# Nanobody variants against a bacterial ASCH domain protein

This site on a bacterial ASCH domain-containing protein asks a binder to handle two kinds of chemistry at once. Aliphatic and aromatic side chains form a nonpolar surface, while arginines, a lysine and an aspartate lie close by. A nanobody has to cover the greasy part without cutting charged groups off from both water and a partner.

Target sequence: MSDYPAKTCDISNLVRHPKLVEAAVRGMKTRQGRDGVYAWPEETFELEGVTFVVTSLTRERLGDMTDADAQAEGYPNLAAYKDLILRMHKGMQWNPDALVWVHRFRKLDAAPACEG

Starting nanobody: QVQLQESGGGLVQAGGSLRLSCAASGRSLADGPMGWYRQAPGKEREFVATIAMFNMTAYADSVKGRFTISRDNAKNTVYLQMNSLKPEDTAVYYCAARVDEFDEVDLYDEDVYLYWGQGTQVTVSS

A model of the two together, with the target as the first chain:
């Protein structure tokens, strides 16, 4: 069994921005990188009444992020993700060596969400 | 509701070092932007440093290379390591925090921070 670090943040704050919540509820967003640990695998959380399960927690380099990772974050591609992050943090530099706690999750299935 | 408490200020000789701490209580501010500002007597409060998601940082030109901002999310605490201190660094240093990290905001602008500490005095003698 893997040892996971202690959580430093509440799982309810894992996905906060309304547009990203919407993306998660629609099944488009399945990844959230954070500086802290919000959840361990197999924990569940709800966004707008929809239940999700955390499928993995990994420590990843920011510089190893791909277009697919950015799309899983809810953005069109890596360039758009970087551009938004840098615009939100004017005057800062992208740090490709930063280590990020990556929470991957999936919406508990729309088919099983038919209560059955 | 968040409360910020600065500590670590004091009197130091020019060329010396100090480490300021800002402990947050209430809710966790992990990943939220936090910053340091300072105000010298008779001057406007000015930006010193900010730290944001993925430990991205920015500094005022006057402190680059001498000051380092960092944080410990497990302790909900932000630090400012101040090296090679000069008399012109003398000021009250304030910690500031913002909880929403996804708006396009100018983190140099003090009006975007929602929570402020009471300040800690740093005095650098020549």
């Amino acid at each position: 069994m893997s040892d996971y670090p202690a959580k430093t943040c509440d799982i309810s704050n894992l996905v906060r921005h309304p547009k990203l919540v919407e993306a998660a509820v629609r099944g488009m967003k399945t990844r959230q990188g954070r500086d802290g640990v919000y959840a361990w695998p197999e924990e569940t959380f709800e966004l707008e009444g929809v239940t999700f399960v955390v499928t993995s927690l990994t420590r990843e380099r920011l510089g190893d992020m791909t277009d697919a990772d950015a799309q899983a974050e809810g953005y069109p591609n890596l360039a758009a993700y970087k551009d938004l992050i840098l615009r939100m943090h004017k005057g800062m530099q992208w740090n490709p060596d930063a280590l990020v706690w990556v929470h991957r999750f999936r919406k508990l299935d729309a088919a099983p969400a038919c209560e059955g | 509701q968040v409360q910020l408490q600065e500590s670590g200020g004091g009197l130091v000789q020019a060329g010396g070092s100090l480490r300021l701490s800002c402990a947050a209580s209430g809710r966790s501010l992990a990943d939220g932007p936090m910053g340091w500002y300072r105000q010298a007597p008779g001057k406007e409060r000015e930006f010193v440093a900010t730290i944001a998601m993925f430990n991205m940082t920015a500094y005022a030109d006057s402190v680059k290379g001498r000051f380092t901002i960092s944080r410990d999310n497990a302790k909900n605490t932000v630090y400012l390591q101040m090296n090679s201190l000069k008399p012109e660094d003398t000021a009250v240093y304030y910690c500031a925090a913002r909880v929403d990290e996804f708006d396009e905001v100018d983190l140099y602008d003090e009006d975007v921070y929602l929570y402020w500490g009471q300040g800690t005095q740093v005095t650098v003698s020549s």

All structures and binding effects here come from a structure prediction model, so they are presumably sensible estimates, but none is a measurement. Each candidate in this ranked series is compared with the working design, the best variant up to that point. Numbering is sequential along each chain and follows no antibody scheme. All swaps are in the nanobody.

## F54→H and Y108→I

Together, F54→H and Y108→I are predicted to impair binding. In the starting design, F54 of CDR2 rests against target G33, L62, Y81 and V100, and its backbone hydrogen-bonds to target D35. Y108 of CDR3 only grazes target K90 and G91. The candidate has no reliable modelled pose. A polar histidine in nonpolar surroundings is a plausible cause, although this pair does not separate the swaps.

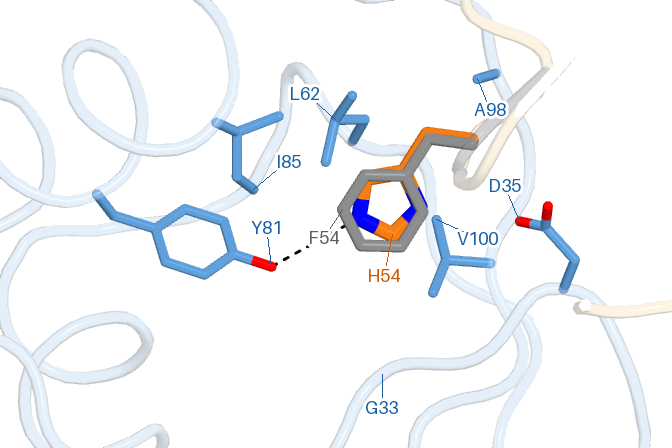
F54→H among target L62, Y81, I85 and V100, with the old side chain gray, the new one orange and target residues blue. Here and below, any dashes link polar atoms that lie close in one sampled model; the description keeps to bonds found in a majority of the models.

## N55→I

Predicted affinity is about the same with N55→I. This CDR2 asparagine brushes target D35, whereas isoleucine lies against target A98. Nanobody M56 meanwhile loses contact with target W94, so gain and loss may cancel.

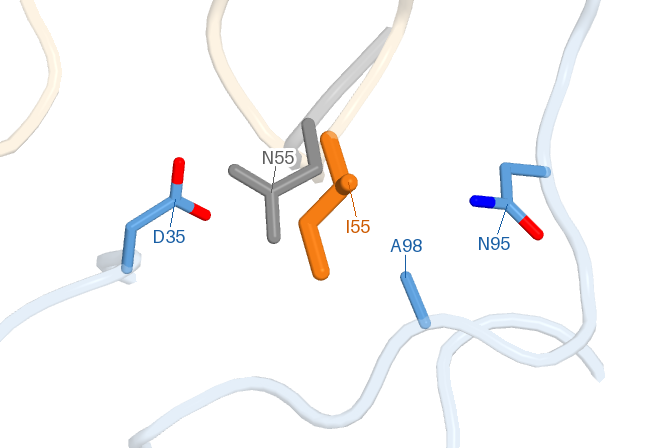
N55→I with target D35, N95 and A98.

## N55→S

N55→S leaves predicted binding essentially unchanged. The small, polar serine makes only glancing contact with target D35 and N95, and nanobody M56 again parts from target W94. The asparagine side chain appears to contribute little.

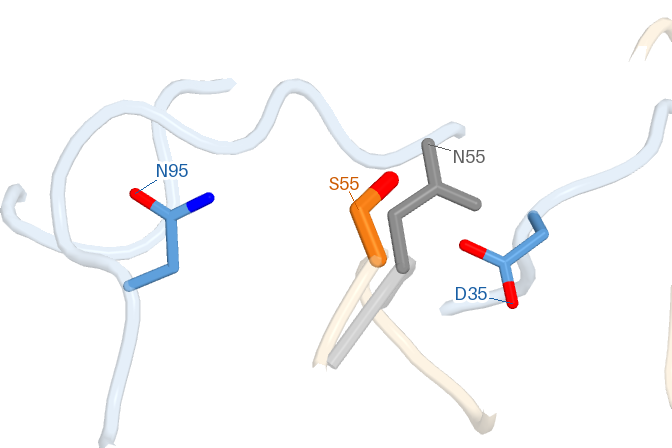
N55→S beside target D35 and N95.

## D31→M and N55→L

The candidate carrying D31→M and N55→L roughly matches the working design in silico. D31 of CDR1 forms a salt bridge with target R34 and hydrogen bonds to target Y38 and the backbone of target D35, but it also sits near that aspartate's negative charge. Methionine trades all this for contact with target C9 and N13.

Nanobody L55 meets target A98 and makes a backbone hydrogen bond to target N95, while nanobody F54 and F102 pick up target I85 and R34, respectively. New packing and relief from repulsion may offset the lost polar bonds.

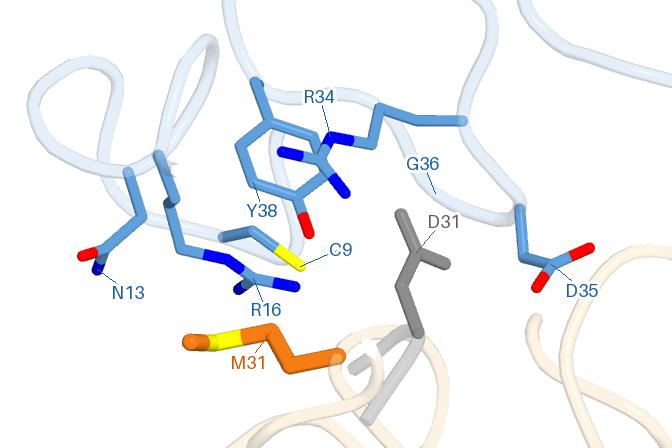
D31→M with target C9, N13, R34, D35 and Y38.

## F54→S

F54→S is predicted to weaken binding greatly, and the nanobody can no longer be placed with confidence. Serine is probably too small and polar to replace the phenyl ring against target L62, Y81 and V100.

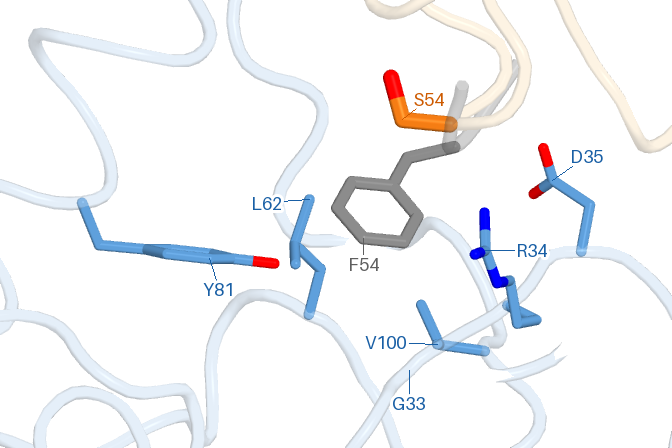
F54→S, laid onto the earlier design's pose, with target L62, Y81 and V100.

## F102→W

Swapping in tryptophan, F102→W, makes little difference to predicted affinity. The CDR3 phenylalanine touches target H17, L20 and M88. The larger ring keeps these partners and adds target L84, while nanobody M56 loses target W94. There seems to be room for extra bulk, but no reward for it.

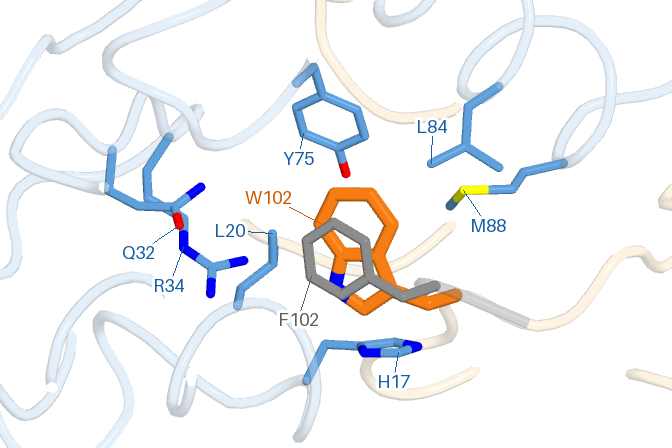
F102→W near target H17, L20, L84 and M88.

## Y108→N

With Y108→N, predicted binding holds about steady. Tyrosine skims target K90 and G91, and asparagine skims only the lysine, which suggests that the ring does little at this edge of the interface.

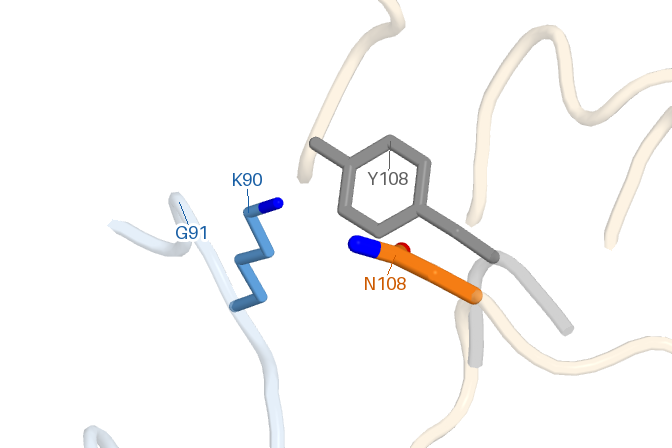
Y108→N beside target K90 and G91.

## M56→Y

M56→Y is predicted to diminish binding. The CDR2 methionine nestles among target I85, H89, M92 and W94, whereas the tyrosine candidate yields no dependable pose. A rigid ring with a polar tip may fit poorly where a flexible thioether can adapt.

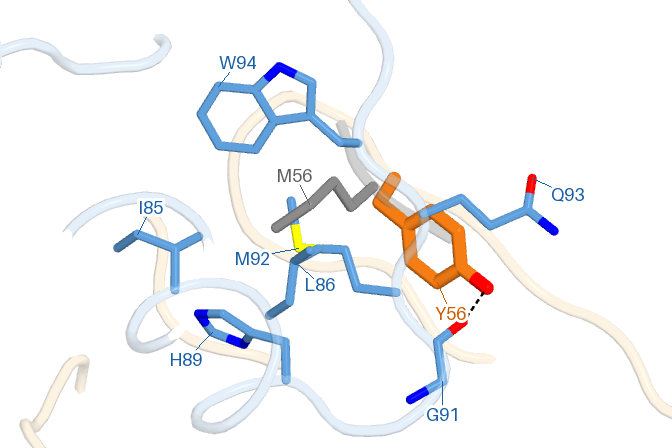
M56→Y among target I85, H89, M92 and W94.

## V99→T and E101→K

The CDR3 swaps V99→T and E101→K have little net effect on predicted binding. The backbone of nanobody V99 hydrogen-bonds to target R16, and nanobody E101 forms salt bridges with target R16 and R34. Neither replacement keeps a consistent target contact, and nanobody M56 loses target W94. Tolerance of a charge reversal suggests that these bridges are worth little, perhaps because water competes for them.

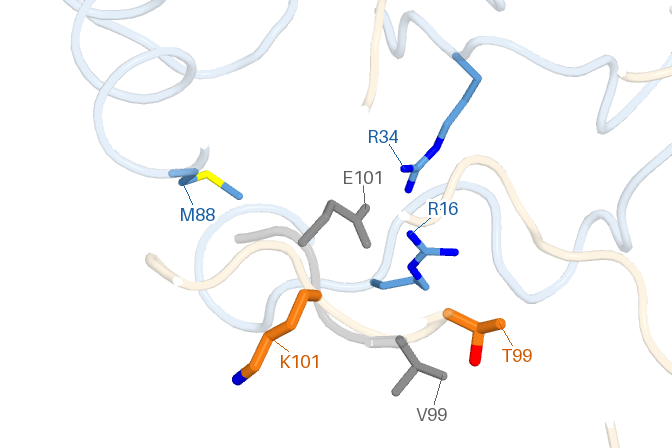
V99→T and E101→K with target R16, R34 and M88.

## Y108→R

Y108→R is predicted to improve binding and joins the working design, which until now has been the starting sequence. Like tyrosine, arginine only brushes target K90 and G91. Elsewhere, nanobody framework residue N73 gains contact with target D35. The local contacts do not explain the gain, and the neutral asparagine swap argues that removing the ring is not enough.

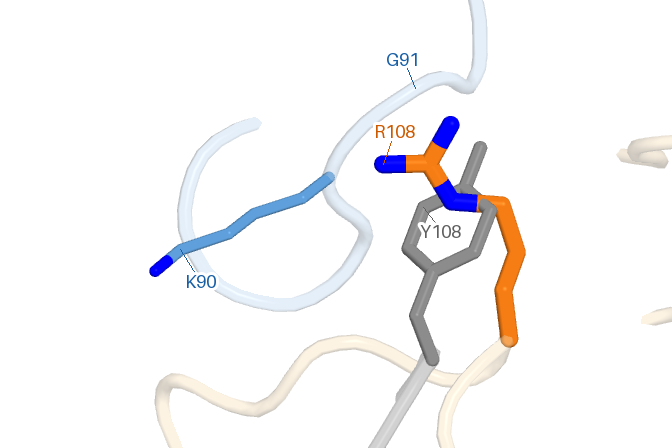
Y108→R beside target K90 and G91.

## A30→M and M56→F

Combining A30→M with M56→F gives a candidate that underperforms in silico. In CDR1, A30 lightly touches target T8, C9 and D35, and methionine retains only the last of these.

In the current working design, M56 lies against target I85, H89, M92 and Q93. Phenylalanine gives up target H89 and Q93 for L62, W94 and N95, while nanobody F54 loses target Y81. The new ring may disturb its aromatic neighbour, but the effect cannot be assigned to either swap alone.

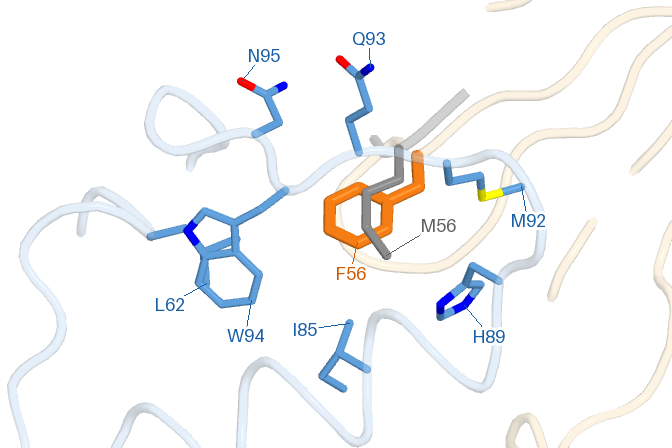
M56→F with target L62, I85, H89, M92 and W94.

## E104→R

Predicted affinity is lower with E104→R. This CDR3 glutamate lies against target R87 and forms a salt bridge with it. Arginine loses the pairing and merely grazes target M88, and a new contact between nanobody S28 and target C9 does not compensate. The likely cost is a positive charge where the target offers another.

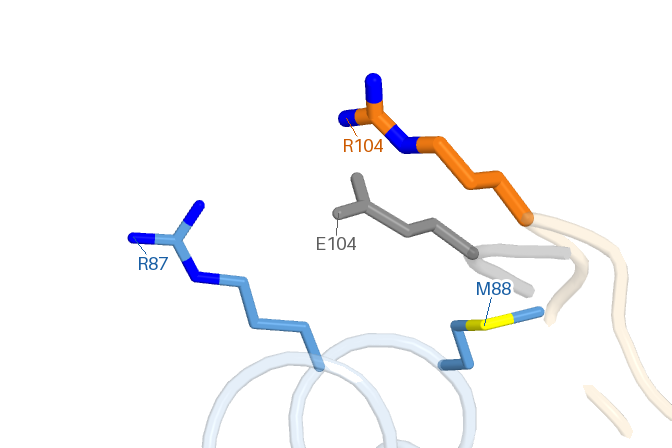
E104→R with target R87 and M88.

## M53→F

M53→F is predicted to weaken binding. The CDR2 methionine contacts target I85 and H89, and phenylalanine keeps both while adding target M88. The contacts alone do not account for the loss, though a stiff ring may be harder to accommodate here.

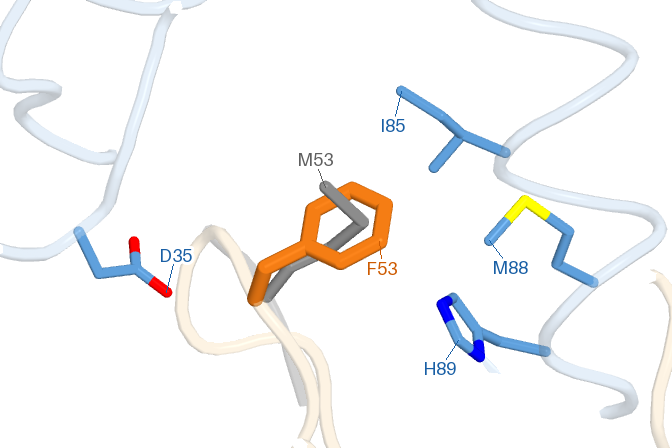
M53→F near target I85, M88 and H89.

## F54→G

Predicted affinity is far lower with F54→G, and no trustworthy pose emerges. Glycine removes the side chain that covers target L62, Y81 and V100. It may also loosen the backbone that hydrogen-bonds to target D35 and N95. Together with the serine result, this points to the ring as an anchor.

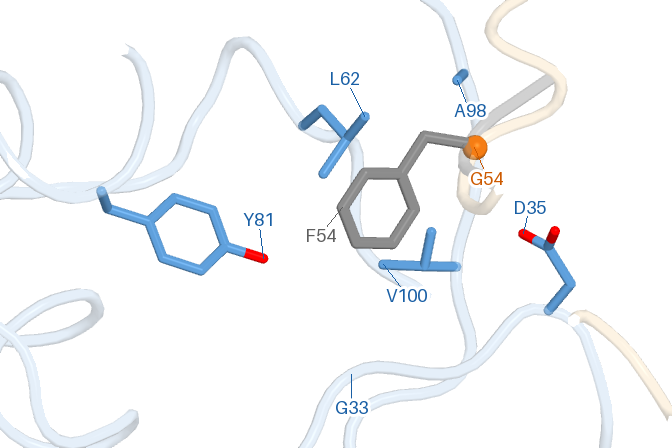
F54→G with target D35, L62, Y81 and V100.

## M56→V

M56→V is predicted to impair binding severely, leaving the pose uncertain. Valine is nonpolar, but it is short and branched, and probably cannot span target I85, H89, M92 and Q93 as methionine does. Since the aromatic candidates also fare poorly, reach and flexibility appear to matter at this position.

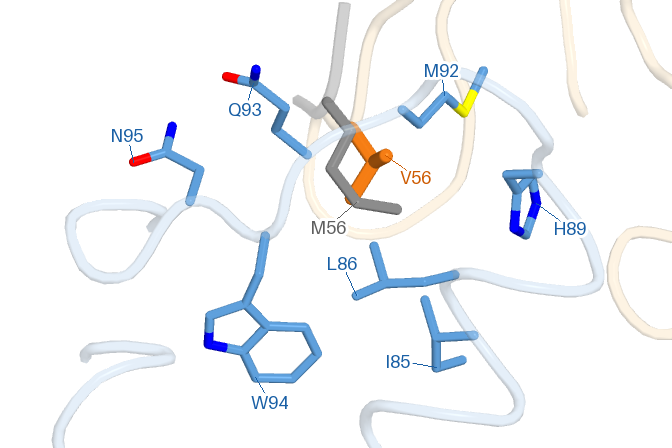
M56→V among target I85, H89, M92 and Q93.

## D31→E

D31→E is about neutral for predicted binding and is not kept. The longer acid still lies against target R34, D35 and Y38, bonding to the aspartate's backbone while remaining near its charge. It loses the salt bridge to target R34 and the hydrogen bonds to target G36 and Y38. Nanobody E101 also loses its salt bridges, and nanobody F54 leaves target Y81. This polar network again looks replaceable.

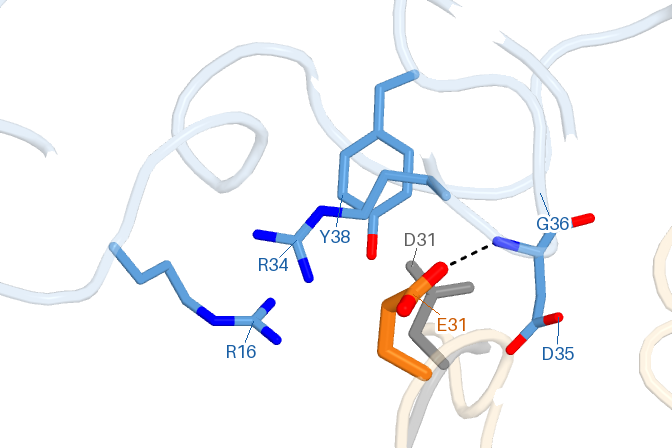
D31→E with target R34, D35, G36 and Y38.

## D103→E and L114→H

With D103→E and L114→H, the candidate outperforms the working design in silico, and both CDR3 swaps are carried forward. Either acid at position 103 only skims target M88, and neither residue at 114 has a lasting target contact. The contacts offer no explanation, and neither swap can be credited alone.

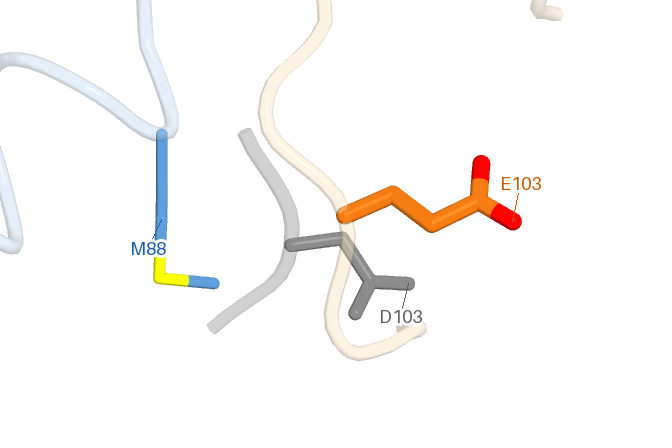
D103→E beside target M88.

## G32→D

G32→D is predicted to strengthen binding and is kept. The CDR1 glycine has no stable target contact, whereas aspartate forms a salt bridge with target R16. Neighbouring nanobody D31 gains contact with target D35 and a hydrogen bond to the backbone of target G36, while nanobody E104 loses contact with target M88. The benefit plausibly comes from adding a charge pair at an unused position, which may also settle the loop.

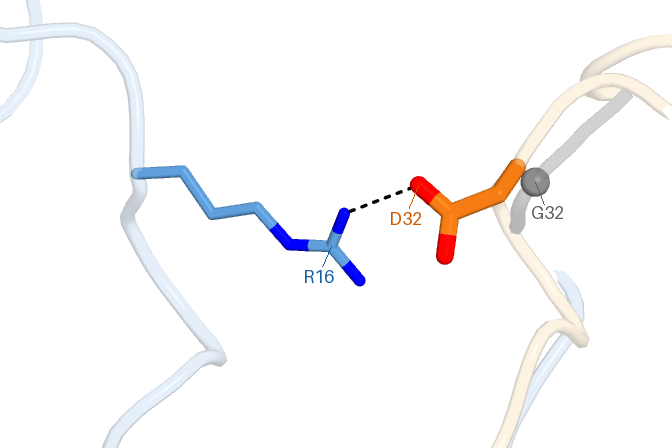
G32→D beside target R16.

## The resulting design

The best design overall carries G32→D, D103→E, Y108→R and L114→H. Its predicted affinity is much higher than that of the start, and its interface is modelled with confidence.

Final nanobody: QVQLQESGGGLVQAGGSLRLSCAASGRSLADDPMGWYRQAPGKEREFVATIAMFNMTAYADSVKGRFTISRDNAKNTVYLQMNSLKPEDTAVYYCAARVDEFEEVDLRDEDVYHYWGQGTQVTVSS

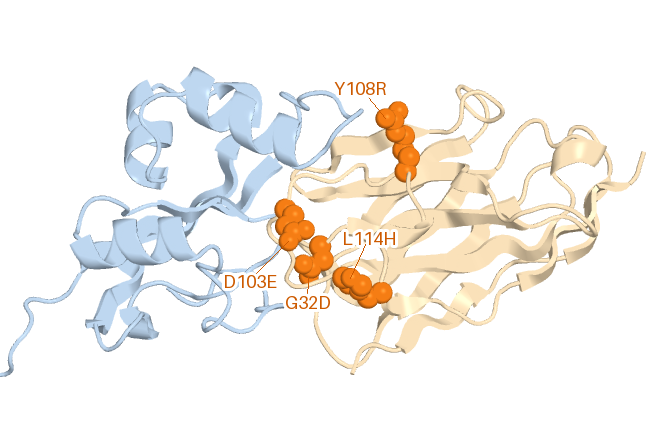
The whole final complex, with the target pale blue, the nanobody pale orange and side chains that differ from the start as orange spheres.

## What this target wants from a binder

The predictions favor a nonpolar CDR2 with closely matched shapes: phenylalanine at 54 against target L62, Y81, I85 and V100, and flexible methionines at 53 and 56 against target I85 and H89. Around this core, they favor acids at nanobody positions 32 and 104, facing target R16 and R87. They also prefer nanobody R108 and the pairing of E103 with H114, for reasons the contacts leave open.

Nanobody positions 31, 55, 99, 101 and 102 tolerate the swaps tried, some only in pairs, so a modelled salt bridge or an added contact does not by itself show that a residue matters. The predictions argue against a positive charge at 104, aromatic rings at 53 or 56 and, most strongly, shrinking the side chains at 54 or 56.